# Side-chain replacements in a minibinder against PTS galactitol transporter subunit IIB

The target was PTS galactitol transporter subunit IIB from the Terrabacteria group.

Target sequence: MKTIVVACGGGVATSQTCAVKLADLLEKNGISPSEFRIEAININSMPQYEKVADIYVSICGEGEKEFDLPTFNGVPFITGMGAEEELQKILEEFRK

Starting binder, the first template: WSEEVERIVEEIYLELRREGPDDDVEVIEAAGKRVLERTKEKGLSAEEADYMFLEVIKLYFHN

The predicted pose of the binder on its target:
């Protein structure tokens, strides 16, 4: 099981919205719900997750904050613009 | 960013404030939908769409 953390600099609602959409996309692409856990947080909580997360999905905009994790862009999953391309990157990392 | 991109940001923000939903998640989804619509209409890039979405959310939730 892999832990995916979705973090936003605004409110948790944005992270949660992205997390729901990403979970749906992963399932539609053959990833069982038992293979992942998505945590939707405010970026201020990210230090608590850095050592336990496997994948970081950023919706920060301020987001040159670097954590020692594979990092991906969450905005496409909310807007729909570029979502397939970003999803493929996450799937590749997930299947390592 | 272009003057056109900045104008679209303001337009979407004002539309959401005037006629948008009250629920935070619904506002976020509406912002995403309006950004996508304007991006397709004007032939804008994925990078411009990301910027516009983030700016709308910043204006809506940080003001």
């Amino acid at each position: 099981m892999k832990t995916i953390v979705v973090a936003c600099g605004g409110g948790v609602a944005t992270s949660q919205t992205c997390a729901v959409k990403l979970a749906d996309l992963l399932e539609k692409n053959g990833i069982s719900p038992s293979e992942f856990r998505i945590e939707a947080i405010n970026i201020n909580s990210m230090p608590q997750y850095e050592k336990v997360a496997d994948i970081y999905v950023s919706i920060c905009g301020e987001g040159e904050k670097e954590f020692d994790l594979p990092t991906f862009n969450g905005v496409p999953f909310i807007t729909g613009m570029g979502a397939e391309e970003e999803l493929q990157k996450i799937l590749e990392e997930f299947r390592k | 960013w272009s003057e056109e991109v900045e104008r679209i940001v303001e337009e979407i923000y004002l539309e959401l404030r005037r006629e948008g939903p009250d629920d935070d998640v619904e506002v976020i989804e509406a912002a995403g939908k309006r950004v996508l619509e304007r991006t397709k209409e004007k032939g804008l890039s994925a990078e411009e769409a990301d910027y516009m979405f983030l700016e709308v959310i910043k204006l809506y939730f940080h003001n």

All structures and binding effects below were computed, and only experiment could confirm them.

## 1. I28→V/A46→P

Binder I28, in helix 2, lay against target A13, T14, T17 and I78; binder A46, in helix 3, met target M81. The pair gave no appreciable change in predicted binding, and the template stayed. Both new residues kept these partners, suggesting that isoleucine's extra carbon was dispensable.

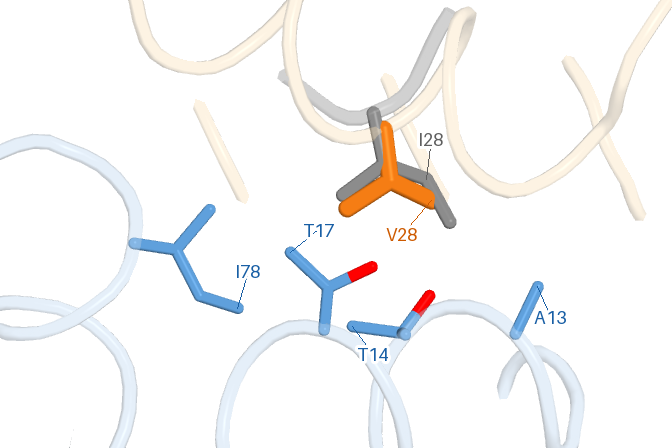
I28→V beside target A13, T14, T17 and I78, with the old side chain gray, the new orange and target residues blue. The close-ups each come from a single predicted structure, whose polar contacts are dashed; the text goes by what most predictions agree on, which may be fewer bonds.

## 2. D50→E/F53→Y

In helix 3, D50 hydrogen-bonded to target N73 and touched V75, while binder F53 contacted target T14, V75, I78 and T79. The predicted effect was strongly unfavorable. No reliable pose emerged; a longer acid or an added hydroxyl may have disturbed a close fit.

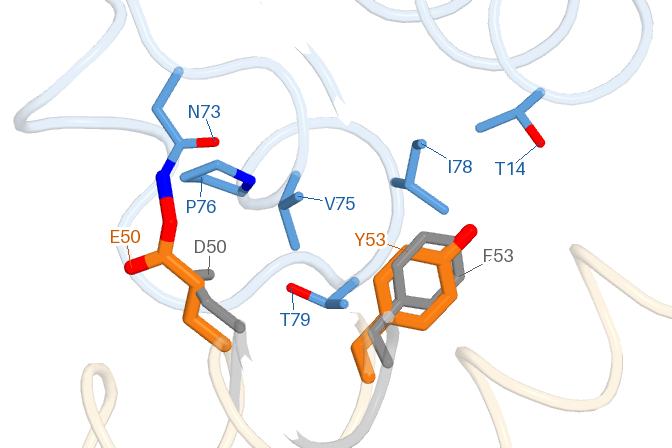
D50→E/F53→Y with target T14, N73, V75, I78 and T79.

## 3. I28→R/G32→Q/I57→L

Binder I28 occupied the patch around target T14, which binder I57 grazed; G32 in helix 2 skimmed target I78 and T79. The computed binding call was a large loss. The mutant could not be placed confidently, possibly because long polar side chains crowded the helix 2 face.

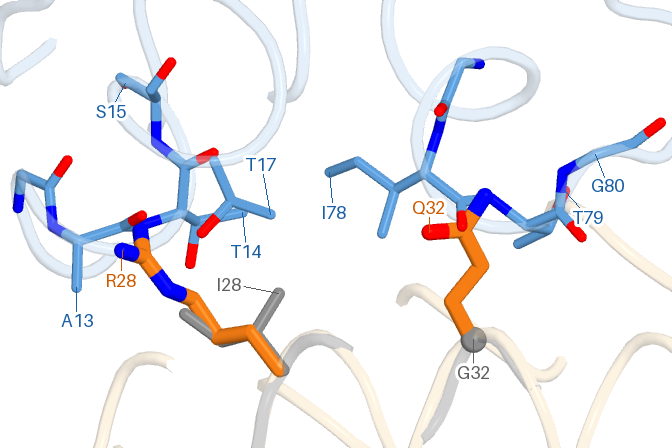
I28→R/G32→Q laid onto the template's pose, near target T14, I78 and T79.

## 4. E29→L/L36→F/S45→T

In helix 2, E29 brushed target T17 and K21, and L36 rested on target M81, which the binder's loop residue S45 only grazed. The result was a better predicted binder, which became the template.

Binder L29 settled against target T17, F36 covered target T79, G80 and M81, and T45 made no lasting contact. Binder K40 took over from A46 against target M81. Broader nonpolar coverage plausibly helped, though no replacement was tested alone.

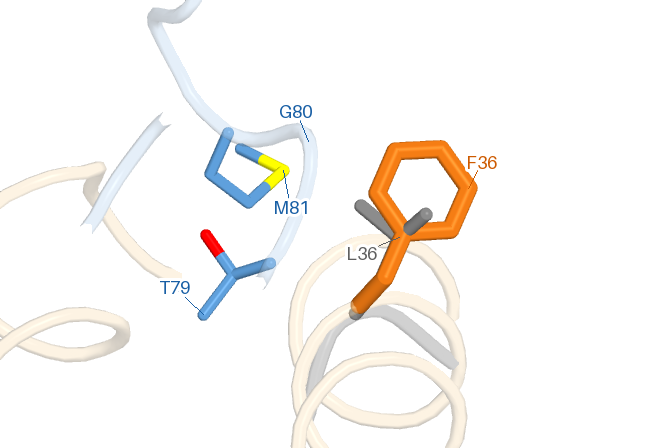
L36→F beside target T79, G80 and M81.

## 5. L14→Q/T39→S

L14 in helix 1 had no regular partner, while T39 in helix 2 touched target M81. The modelled effect was neutral, and neither replacement was kept. Binder S39 retained that contact and V35 reached target T79, so the threonine methyl seemed unnecessary.

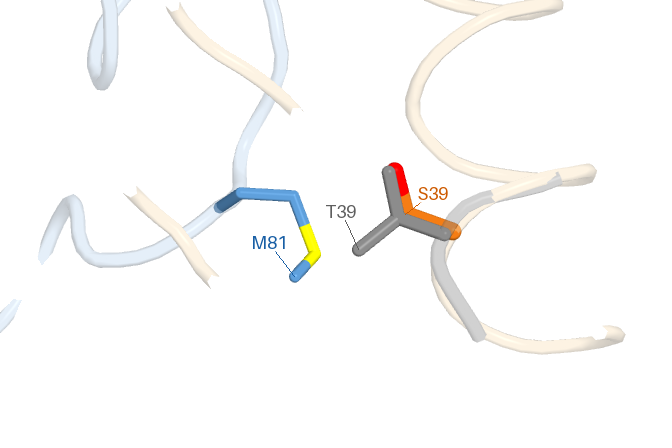
T39→S beside target M81.

## 6. I8→T/I28→V/A46→P/K58→H

Binder I8 and K58 lacked stable target contacts, A46 now grazed target M81, and I28 still filled its patch. The binding prediction was a gain, and all four replacements entered the template.

Binder V28 kept isoleucine's partners, T8, P46 and H58 had no steady ones, and V35 met target T79. Since that contact also appeared in neutral mutant 5, the contacts left the gain unexplained.

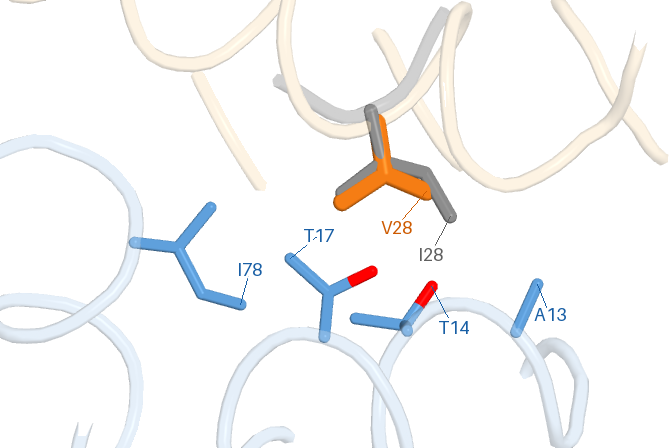
I28→V among target A13, T14, T17 and I78.

## 7. D24→E/F36→R/T39→S/D50→Y

Binder D24 skimmed target A13, F36 and T39 shared target M81, and D50 bonded to target N73. This mutant was a far worse binder in the model. Binder R36 hydrogen-bonded to the target's T79 backbone but left G80, Y50 kept its neighbors without the hydrogen bond, and V35 disengaged. The new bond apparently could not offset these losses.

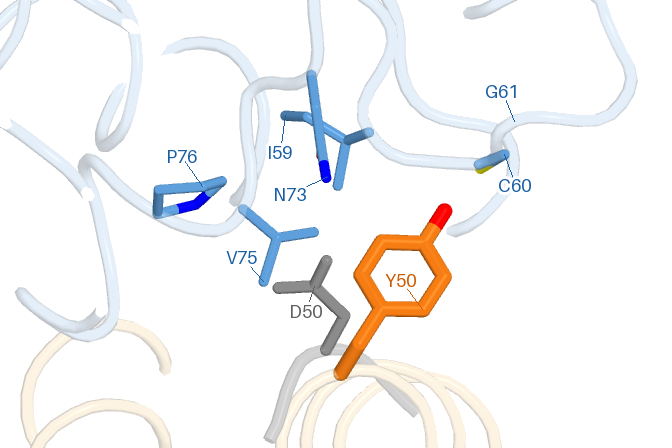
D50→Y near target I59, N73 and V75.

## 8. L29→F/D50→T/F53→Q/L54→F

Binder L29 touched target T17, while D50, F53 and L54 surrounded target V75, with L54 also reaching target I59. The computed effect was strongly unfavorable. The binder shifted: T50 lost steady contact, and V28 left target A13, T14 and T17. Fresh contacts, including a hydrogen bond from Q53 to target T79, seemingly substituted poorly for the original fit.

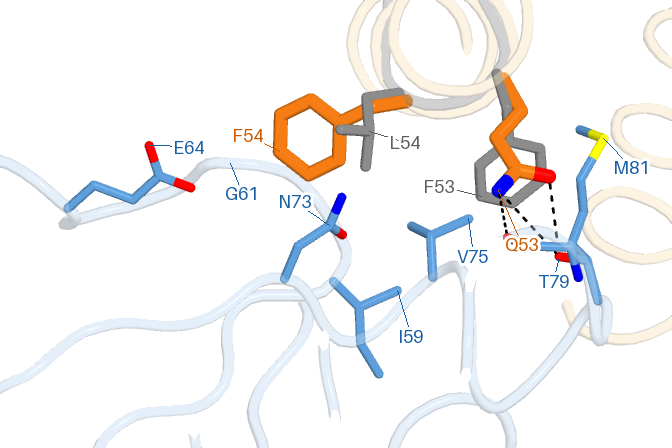
F53→Q/L54→F near target I59, V75 and T79, with the old binder laid onto the new pose.

## 9. P21→L/F61→D

Neither P21, in a binder loop, nor F61, in helix 3, consistently touched the target. The predicted call was a gain, and both replacements were carried forward. Binder L21 stayed uninvolved, while D61 lightly touched target G10 and G11. Backbone amides in glycine loops often accommodate anions, a possible explanation that such faint contact could not establish.

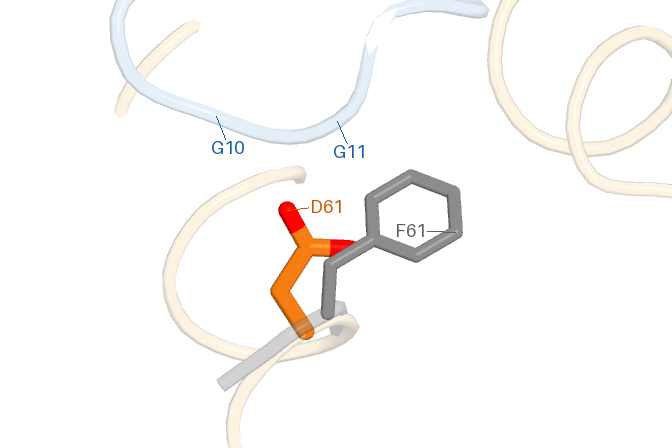
F61→D beside target G10 and G11.

## 10. G32→Y/D61→T

Binder G32 lay close to target I78 and T79, and D61 near the target's glycine loop. The pair made a far worse predicted binder, with no dependable pose. There was probably no room for a ring where glycine had allowed close approach, although losing the carboxylate may also have mattered.

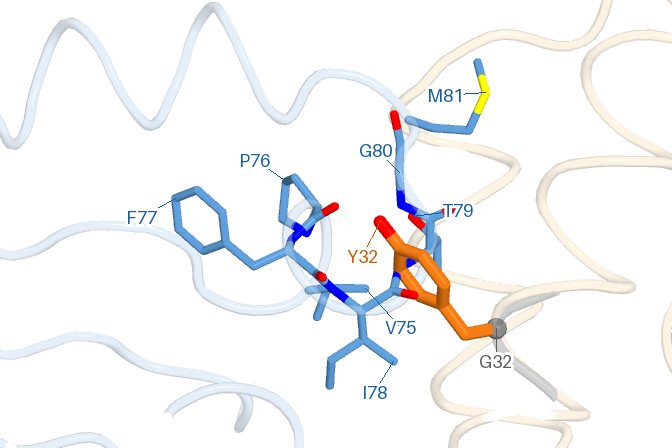
G32→Y laid onto the template's pose, near target I78, T79 and G80.

## 11. T39→Q/D61→A

Binder T39 contacted target M81, and D61 bordered target G10 and G11. The expected effect on binding was strongly unfavorable. The pose was uncertain, and the cost of a longer residue 39 could not be separated from that of removing the charge.

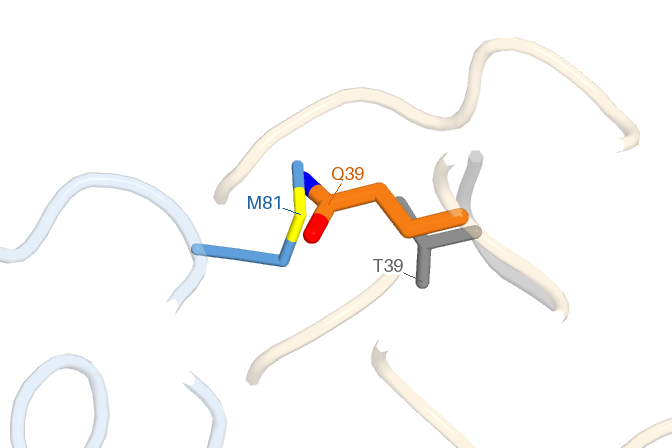
T39→Q laid onto the template's pose, beside target M81.

## 12. F36→L/D61→F/N63→Q

Binder F36 spanned target T79 to M81, D61 grazed the glycine loop, and terminal N63 had no regular partner. The modelled call was a loss. Binder L36 reached only target M81, while K40 and F61 disengaged. Reversing two earlier replacements thus suggested that the ring, the acid or both had been useful.

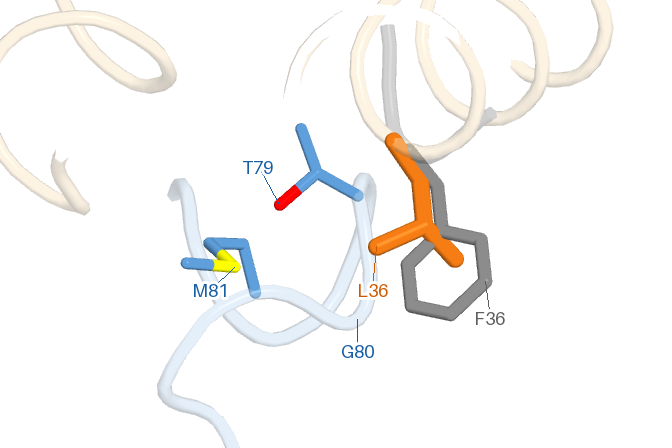
F36→L beside target T79, G80 and M81.

## 13. V25→N/F36→Y/E55→R/N63→Q

V25 in helix 2 touched target A13, and F36 covered target T79 to M81; binder E55 and N63 lacked steady contacts. The mutant was predicted to bind far worse. Binder N25 kept its partner, but Y36 lost target T79. Added polarity at nonpolar contacts, or the charge reversal, may have contributed; the small contact change explained little.

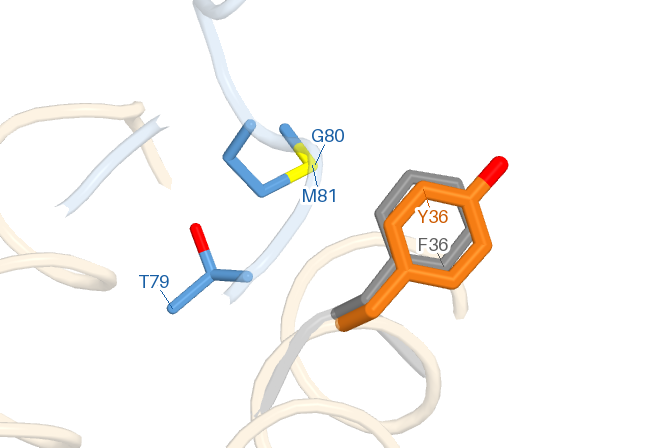
F36→Y beside target T79, G80 and M81.

## 14. V28→M/D50→S

Binder V28 sat among target A13, T14, T17 and I78, and D50 bonded to target N73. The computed effect was strongly unfavorable. Although S50 preserved the bond, binder M28 and V25 lost target A13, L29 lost target T17, and F53 lost target T14. The longer methionine may have pried the surfaces apart.

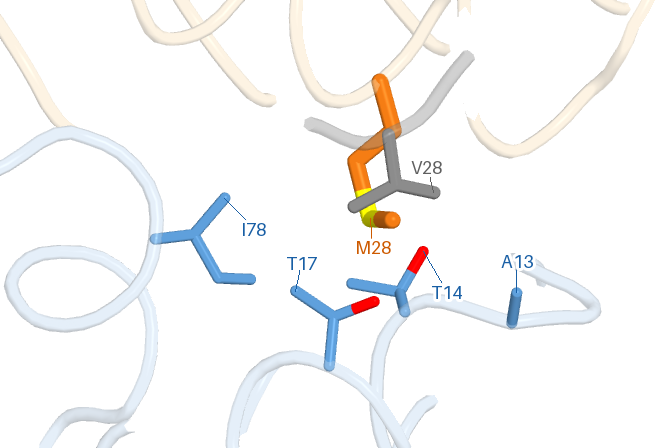
V28→M among target A13, T14, T17 and I78.

## 15. L14→N/V25→I/L29→D/T39→S

Binder V25, L29 and T39 touched target A13, T17 and M81, respectively; L14 had no steady partner. The binding prediction was essentially no change, and the template stood. Binder I25 added target Q16, P46 reached target M81 and G82, and D29 only brushed target T17 and K21. Either these changes offset one another or leucine 29 mattered little.

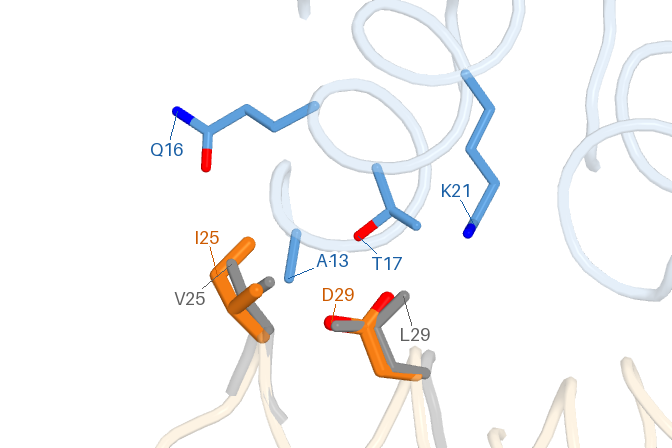
V25→I/L29→D with target A13, Q16, T17 and K21.

## 16. V25→H/V28→D

Both binder valines contacted target A13, with V28 also meeting target T14, T17 and I78. Replacing them gave a far worse predicted binder. No trustworthy pose remained, plausibly because burying a carboxylate in this largely nonpolar patch would strip it of water.

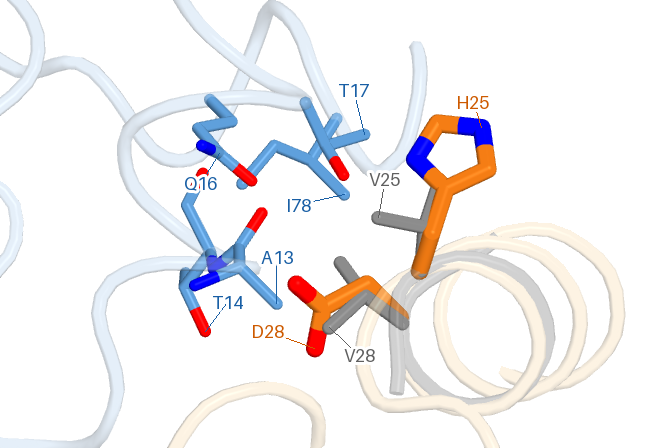
V25→H/V28→D laid onto the template's pose, near target A13, T14, T17 and I78.

## 17. V25→Q/G32→H

Binder V25 rested on target A13, and G32 skimmed target I78 and T79. The modelled effect was strongly unfavorable. As with glutamine and tyrosine at position 32, the complex was poorly defined, again suggesting crowding, though each of those mutants carried other replacements.

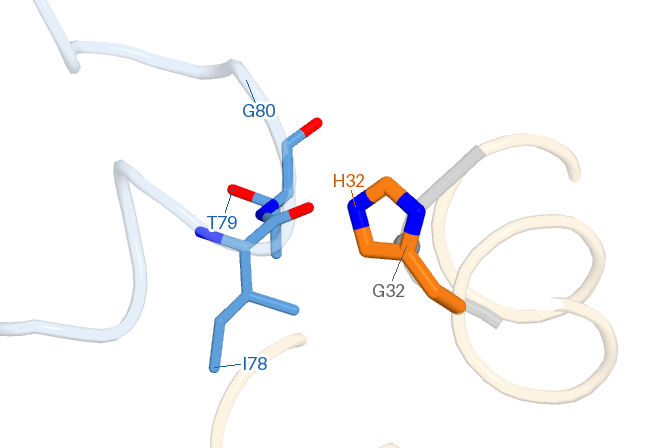
G32→H beside target I78, T79 and G80.

## 18. F36→V/T39→Y

Binder F36 and T39 flanked target M81, the ring extending over target T79 and G80. The computed call was a large loss. Both new residues still reached M81, but V36 missed target G80, and binder V35 and K40 lost their contacts. A ring at position 39 apparently could not stand in for one at 36.

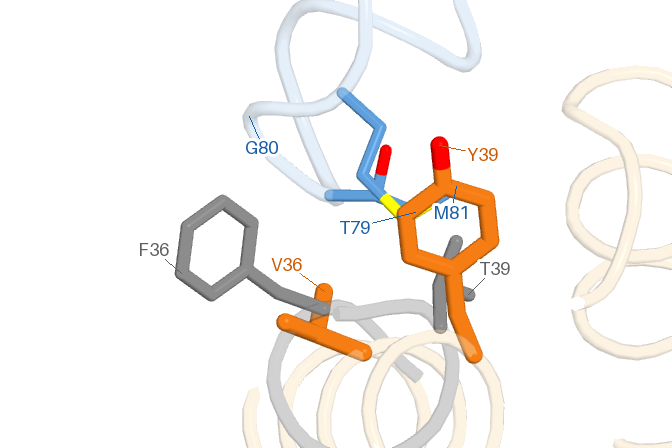
F36→V/T39→Y with target T79, G80 and M81.

## 19. V56→A/I57→M

In helix 3, V56 made no lasting target contact and I57 grazed target T14. The pair yielded a better predicted binder and was kept. Binder A56 and M57 made the same contacts as their predecessors, leaving the improvement unexplained.

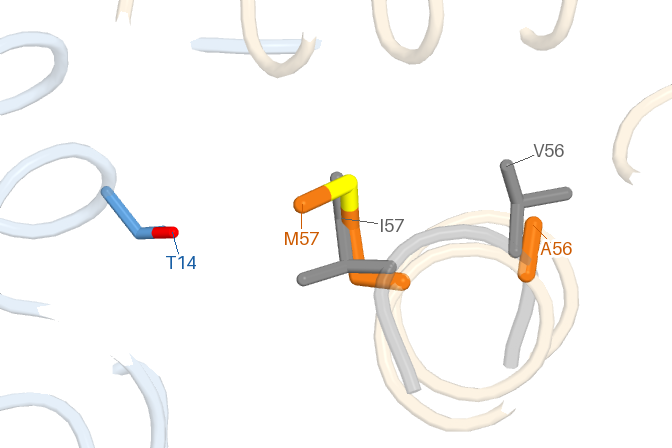
V56→A/I57→M with target T14.

## What the target asks of a binder

Mutant 19 was the best design, with a confidently modelled interface and far better predicted binding than the start.

Final sequence: WSEEVERTVEEIYLELRREGLDDDVEVVLAAGKRVFERTKEKGLTPEEADYMFLEAMHLYDHN

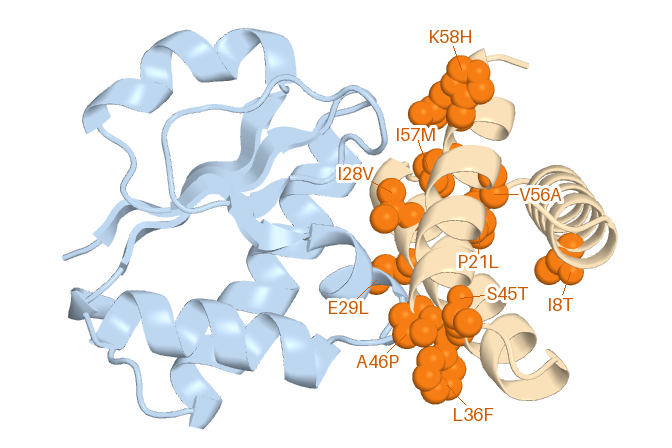
The final complex, with the target pale blue, the binder pale orange and side chains differing from the start as orange spheres.

The predictions favored a mostly nonpolar face on binder helices 2 and 3, although every preference was inferred from combined replacements. Helix 2 did best with valine or isoleucine at 25 and 28 against the patch around target A13, glycine at 32, and phenylalanine at 36 across target T79 to M81. Threonine or serine suited position 39, joining binder K40 and A49 around target M81, while position 29 was more permissive.

In helix 3, the predictions favored D50 bonded to target N73, hydrophobic F53 and L54 around target V75, and possibly aspartate at 61 near the glycine loop. They disfavored mutants with bulk at 32 or 39, a long or charged residue at 28, a smaller or more polar residue at 36, or even conservative changes to the D50 and F53 pair.